The surface this binder covers on thioredoxin from Oceanispirochaeta is a largely nonpolar patch, formed where strands, loops and the last helix come together. The binder is a helical miniprotein of 73 residues. Every structure here, and every effect on binding, is a computed prediction rather than a measurement.

The target sequence: MTDLKDMQEIQDLMSSDGFHLFYLSRPACGVCTAVKEKVLVLLEDFPHIDSYYVNLDLVPEAAGQFSIFTIPAILLYVNGSEYVREARYLSITDLEHQIRRPYELAFNPS

The starting binder: NIALERFRRIYEEFKSQFSPEQKELARRMAEAMEAGDKREARRLIAEQKRLPQNGPDAAEAALLRFQVSQFLQ

Predicted complex (target, then binder):
């Protein structure tokens, strides 16, 4: 994951072409580390998704901008549009199901 | 033509969710890609982006735009 350090950087990426996954967290969130590691393992199956870590202690306005009320949170943006939002009771299985279909449609229908 | 094939699959998957405006834009996008008309394809991306990006079909429309962008590369 690439660490993002300011809101302008986040806004530029979320409006850009491609699949952009944002992982929103805080260093003090104990469960967030374990969830981040599971997300990294999942993303090995999706090499065309670019992933970013947003530290809400460093970029607090991102929580308001994205209407995030609980962490960890995950947003998938595709060419400027929000496609996936997972925040409460984040399930890796549910996340995979939401990502896999648009990803397969976009990159590699077999 | 891979981008066009993927575009058509995405359109059929989500066709019932698209507004009449999005359907017409999608038709023109497919025609432009089929004809190899990159200038028209770029114009249509710009036209689609002028529609609301938080509407009920915006995420699926973004999947269509993604394929047109792949065609243009």

The binder's fourth helix lays A59, A62, L63 and F66 across the target's F19, V78, Y83, P102, A106 and F107. Its first helix follows the target's last helix, with I10 and F14 against target L105 and E13 in a salt bridge with target R101. Each design is compared with the best one so far, the template, and substitutions always refer to the binder.

Does K23->Q + R28->Q reduce the binder's affinity for the target? No, it is predicted to raise it, and this design becomes the template. Both positions lie in the second helix, without lasting target contact before or after. Elsewhere, binder E13 gains packing on target L105, and binder S69 a hydrogen bond to target D17. Removing the positive charges may act indirectly, but the contacts do not show how.

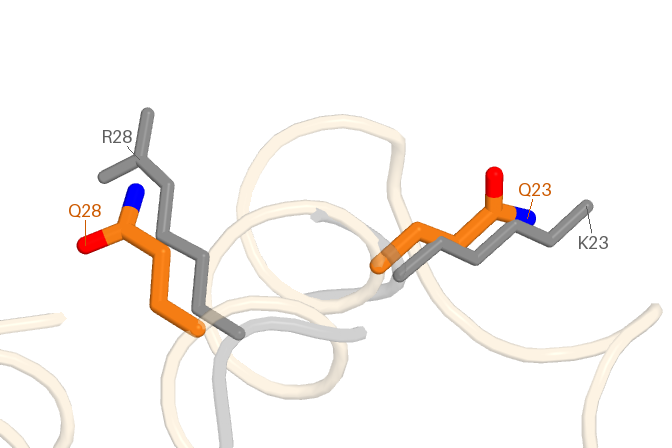
K23->Q + R28->Q, with old side chains gray and new ones orange; target residues, blue in these close-ups, are too distant to appear. Each close-up shows one of several predicted models, with close polar atoms joined by dashes; some don't hold up in repeat predictions, and the text doesn't count them.

Where does E13->Q + Q53->R belong: stronger binder, weaker binder or no change? Weaker binder, by prediction, with no reliable placement on the target. Glutamine lacks the charge that pairs E13 with target R101, while arginine replaces the loop residue that hydrogen bonds to target S81. Either could be the cost, so the template stays.

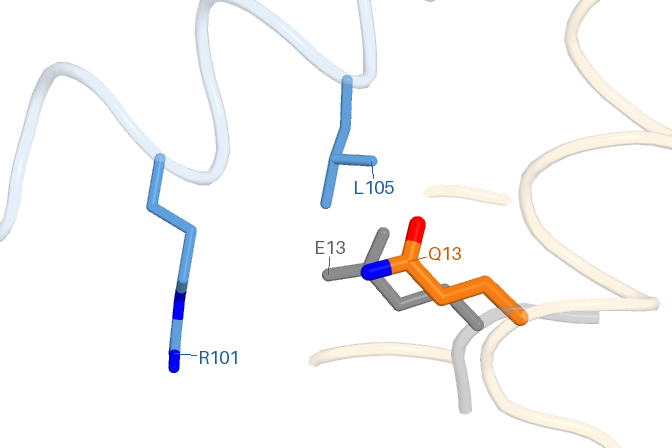
E13->Q with target R101 and L105.

Imagine the template altered only by A62->V + Q67->N: how would its affinity compare? Predicted affinity is much lower, and the binding mode becomes uncertain. In the fourth helix, valine adds branched bulk where alanine rests on target V78, and asparagine may be too short to keep glutamine's hydrogen bond to the backbone of target A106. This design cannot separate the two effects.

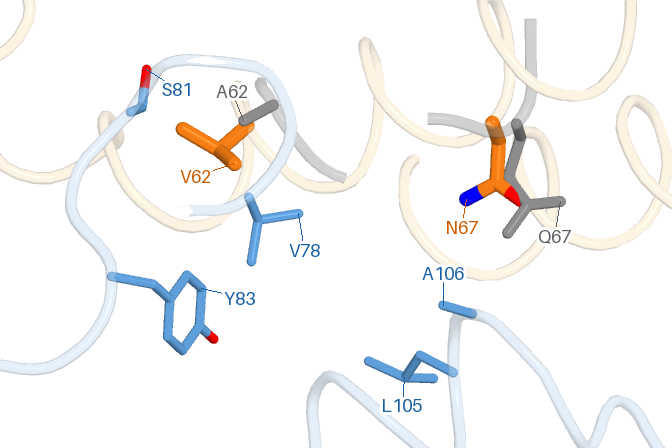
A62->V + Q67->N with target V78, Y83, L105 and A106.

Would dropping A59->L + F66->L from the panel mean missing a better binder? No, predicted binding declines. Leucine at 59 still lies against target Y83, but leucine at 66 keeps only target F19 and N79, giving up G18, A106 and F107. Binder E13 also slips off target L105, and binder L63 off target Y83. Losing the broad aromatic ring is a plausible cause, though the larger residue at 59 may contribute.

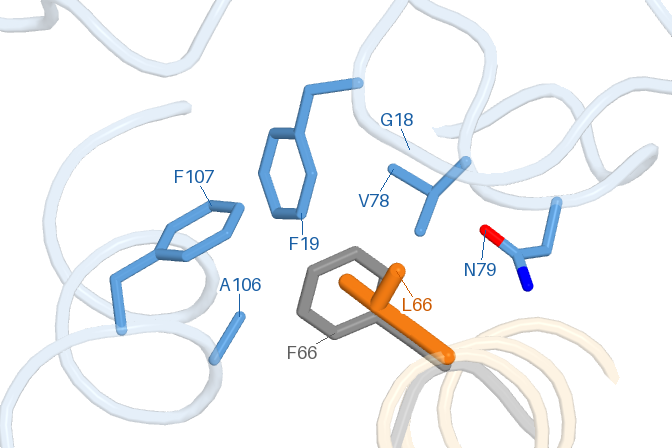
F66->L with target G18, F19, N79, A106 and F107.

Does E13->M + A62->Q weaken binding? Yes, sharply in the prediction, which yields no trustworthy complex. Methionine could still cover target L105, but it cannot form a salt bridge with target R101. Glutamine brings a long polar side chain to the spot where a methyl group meets target V78. Lost charge pairing and crowding are both candidates.

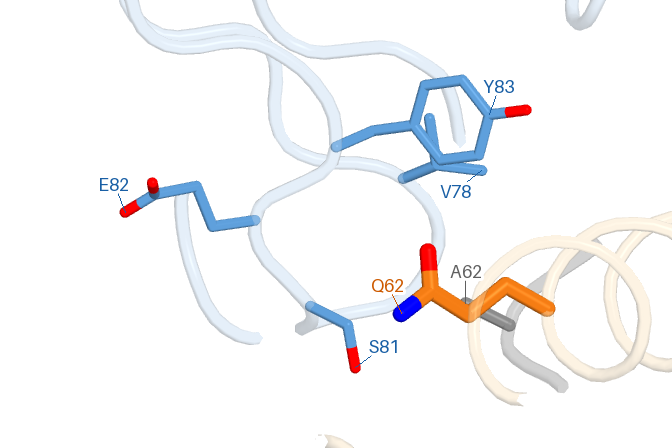
A62->Q with target V78, S81, E82 and Y83.

Which bin takes K49->Y + Q53->Y: stronger, weaker or unchanged? Much weaker, as computed, and the binder has no settled position. K49, in the third helix, only grazes target S15, while Q53 hydrogen bonds to target S81. Large rings may fit poorly along this polar edge, though neither can be blamed individually.

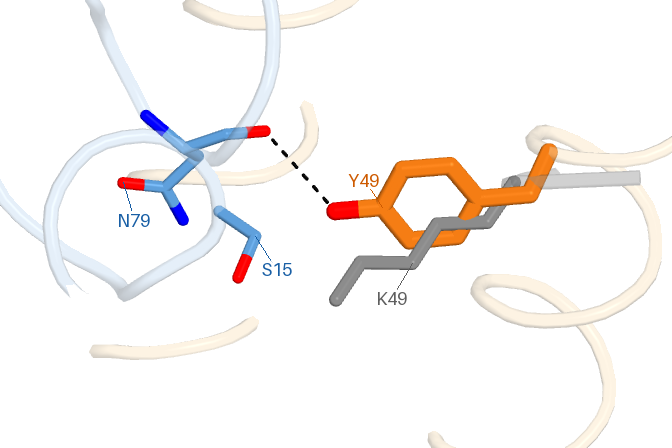
K49->Y with target S15 and N79.

Suppose a design differs from the template only by R6->W + L63->W: what happens to affinity? It is predicted to fall steeply, leaving the docking in doubt. R6, in the first helix, hydrogen bonds to the backbone of target A106, F107 and N108, a network tryptophan is unlikely to reproduce. L63 nestles against target Y83 and P102, where a double ring may not fit.

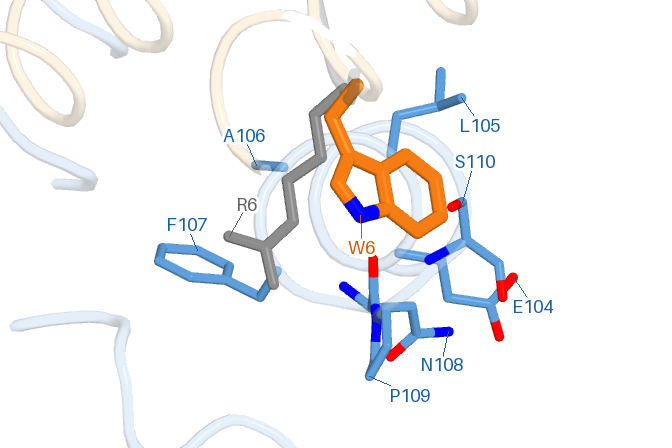
R6->W, laid onto the earlier design's pose, with target A106, F107 and N108.

If we leave out A59->G, do we miss a better binder? Yes, it is predicted to bind better, and it becomes the template. Alanine presses on target Y83, whereas glycine merely brushes target E82 and Y83, and binder R6 loses its bond to the backbone of target A106. Those losses do not explain a gain. Perhaps removing the methyl lets the fourth helix settle more comfortably, which would fit the poorer showing of the design with leucine here.

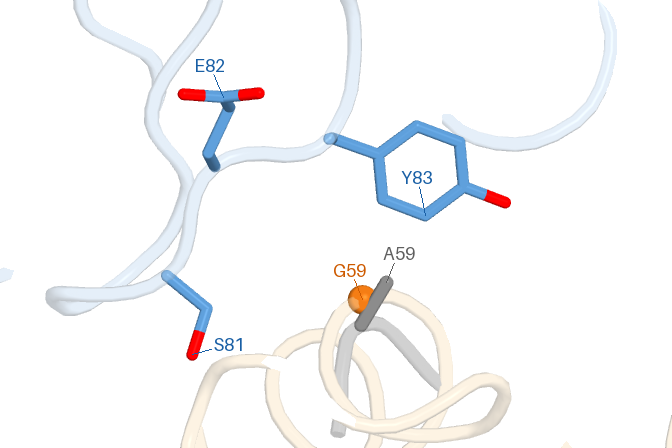
A59->G with target S81, E82 and Y83.

Does E5->A + L63->H cost affinity? Yes, a great deal by prediction, and no dependable arrangement emerges. Alanine cannot make the hydrogen bond from E5, in the first helix, to target S110. L63 now sits among target F19, Y83 and P102, a nonpolar hollow that probably suits leucine better than polar histidine. The two changes remain confounded.

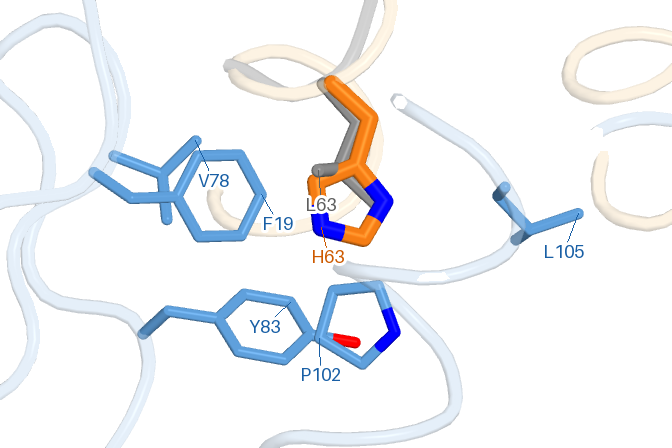
L63->H with target F19, Y83 and P102.

How should we sort R6->K + E60->P: stronger, weaker or no change? Stronger, according to the prediction, so both enter the template. Arginine bonds to the backbone of target F107 and N108 and leans on F107; lysine bonds to the backbone of target A106 and N108 instead. Position 60, in the fourth helix, only skims target Y83 with either residue. Binder E13 loses its packing on target L105, binder L63 its packing on target F19, and binder Q67 its bond to target A106, so the contacts offer no clear reason for the gain.

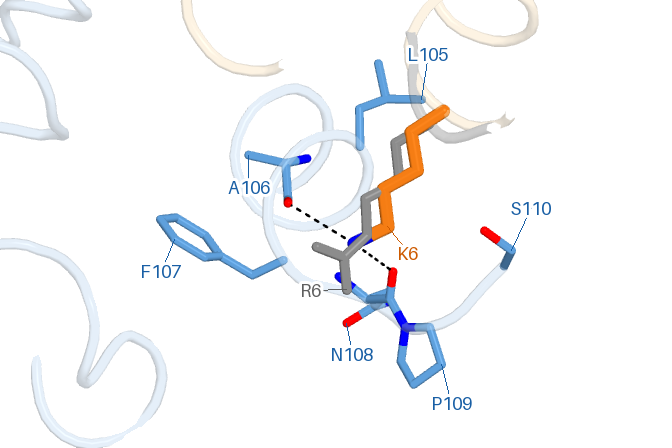
R6->K with target A106, F107 and N108.

Picture the new template with only K6->R: how does it compare? Its predicted affinity is lower, and lysine stays. Yet arginine adds a backbone hydrogen bond and packing at target F107, while binder E13 and Q67 recover their lost contacts. With P60 held constant, this isolates a preference for lysine that the contacts do not explain. A richer set of contacts need not mean a better design.

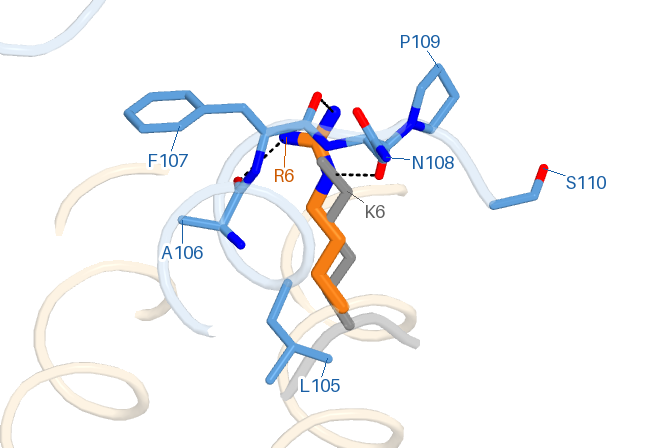
K6->R with target A106, F107 and N108.

Would skipping R9->Y + F14->W lose us a better binder? No, modelled binding drops heavily, and the complex is poorly defined. In the first helix, R9 lies against target S110 and F14 against target L105. Tyrosine trades a flexible charged chain for a stiff ring, and tryptophan enlarges an existing ring, so either might keep the helix from seating.

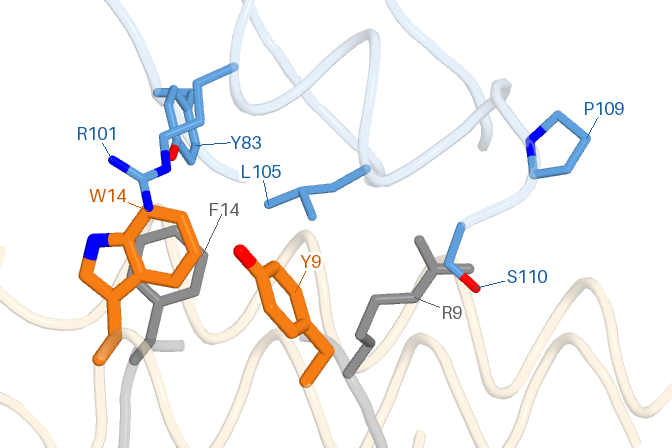
R9->Y + F14->W with target R101, L105 and S110.

Does A30->G lower affinity? No, the prediction leaves it about the same, and the template keeps alanine. Neither residue has a persistent target contact from this place in the second helix. Glycine tends to loosen helices, but any such cost does not show here.

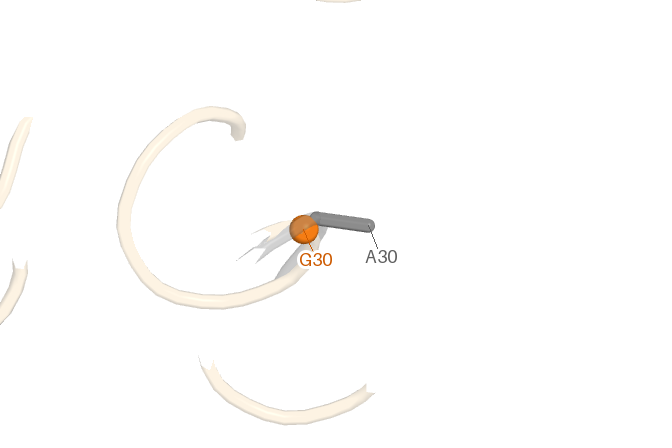
A30->G, with no target residue near enough to be drawn.

Is Q67->E a stronger binder, a weaker one or no different? Far weaker in the prediction, with no convincing fit to the target. By now Q67 makes only glancing contact with target L105 and A106. Glutamate has nearly the same shape, which points to its charge: it cannot donate a hydrogen bond to a backbone carbonyl, and it is costly to strip of water beside nonpolar residues.

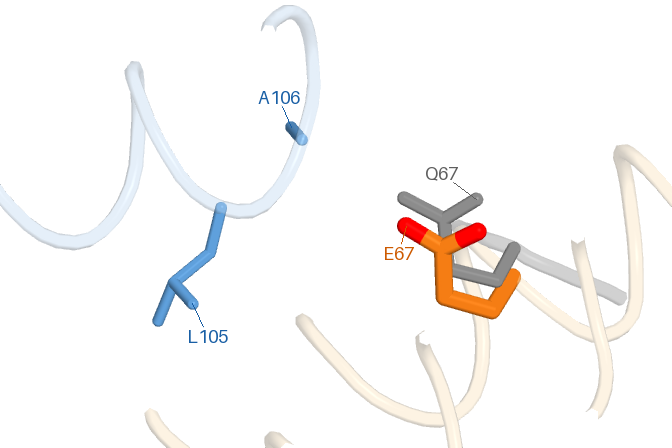
Q67->E with target L105 and A106.

Take a version differing only by E5->D + Q67->A: where does its affinity stand? Higher, as modelled, and it becomes the template. Both shorter side chains withdraw from marginal contacts, position 5 from target S110 and position 67 from target L105 and A106. Binder K6 gives up its bond to target N108 but packs against target A106, while binder E13 regains target L105 and binder L63 regains target F19. Trimming may let these neighbours seat better, though neither substitution can claim the credit alone.

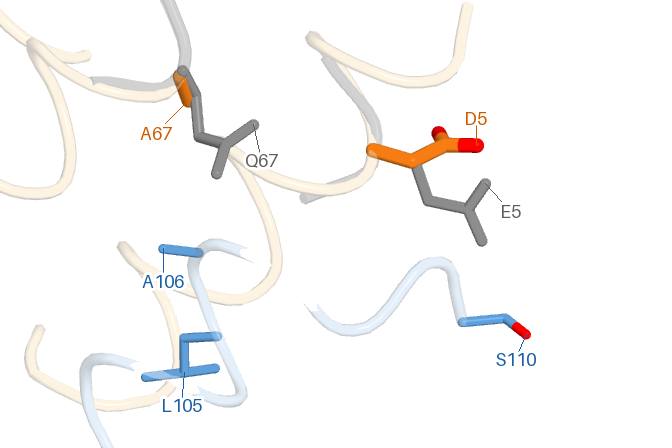
Q67->A + E5->D with target L105, A106 and S110.

Would passing over I10->G mean missing an improvement? No, predicted binding collapses, and the binder's placement is unresolved. I10 touches target L105 only lightly in the template, so direct contact seems too little to account for this. Isoleucine may instead brace the first helix, which glycine would leave flexible and underpacked.

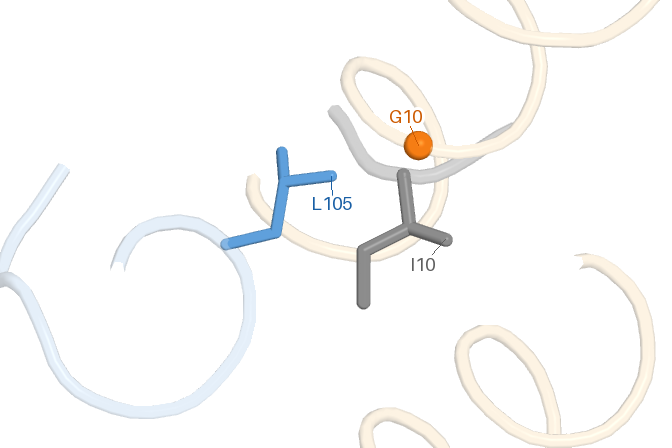
I10->G with target L105.

Does A62->V, on its own, reduce affinity? Yes, the predicted loss is large. Valine reaches beyond target V78 to S81 and Y83, and binder F66 picks up target V78. But binder Q53 loses its hydrogen bond to target S81, binder R65 its bond to the backbone of target N79, and binder L63 its packing on target F19. The extra bulk seems to wedge the surfaces out of register, consistent with both earlier designs that enlarge this position.

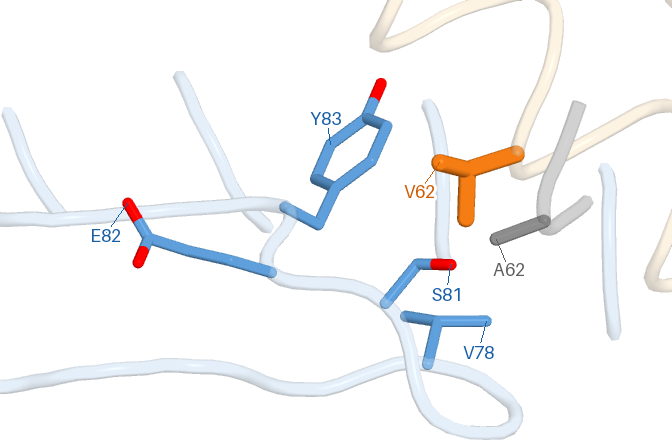
A62->V with target V78, S81 and Y83.

Where would you place I10->K + G59->Y: stronger, weaker or unchanged? Much weaker, by computation, without a credible bound arrangement. Lysine puts a charge in a nonpolar position beside target L105, and tyrosine puts a large ring where glycine just clears target Y83. Either could be responsible, given the earlier results at both positions.

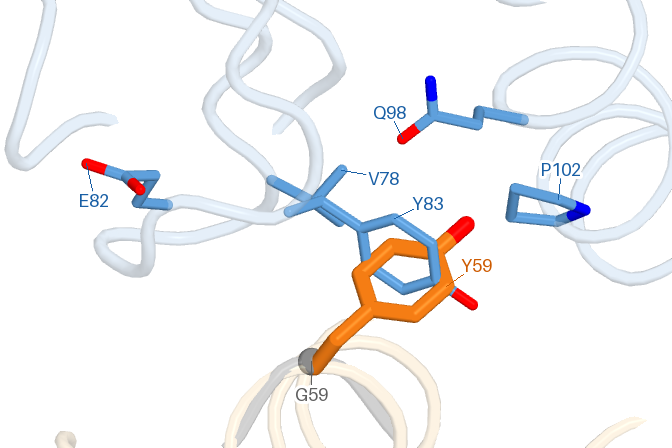
G59->Y, laid onto the earlier design's pose, with target V78, E82, Y83 and P102.

The best design overall carries E5->D + R6->K + K23->Q + R28->Q + A59->G + E60->P + Q67->A. It is predicted to bind far better than the starting binder, and its interface is modelled with confidence.

Its sequence: NIALDKFRRIYEEFKSQFSPEQQELARQMAEAMEAGDKREARRLIAEQKRLPQNGPDAGPAALLRFAVSQFLQ

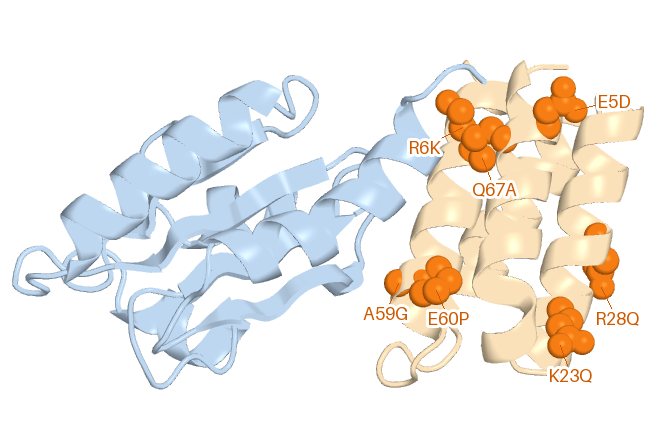
The final complex, with the target pale blue, the binder pale orange and side chains that differ from the start as orange spheres.

What, then, does this target want? The predictions favor a close-lying fourth helix, with aromatic F66 spread over target G18, F19, N79, A106 and F107, and aliphatic L63 among target F19, Y83 and P102. Beside them they favor small residues: glycine at 59 and alanine at 62, with alanine at 67 supported as part of a pair.

In the first helix, they favor lysine over arginine at 6, against target A106, along with isoleucine at 10, F14 on target L105, and acidic E13 opposite target R101. Around the rim, the best design keeps hydrogen bonds from binder Q53 to target S81, from binder R65 to target N79 and S81, and from binder S69 to target D17. The evidence for positions 13, 14, 53, 63 and 66 comes from paired substitutions, so it is less direct, and 65 and 69 are untested.

The clearest things to avoid are extra bulk at 62, negative charge at 67 and glycine at 10. Every design that introduces tyrosine or tryptophan also fares poorly. On this surface, the predictions reward a snug fit more than added contact.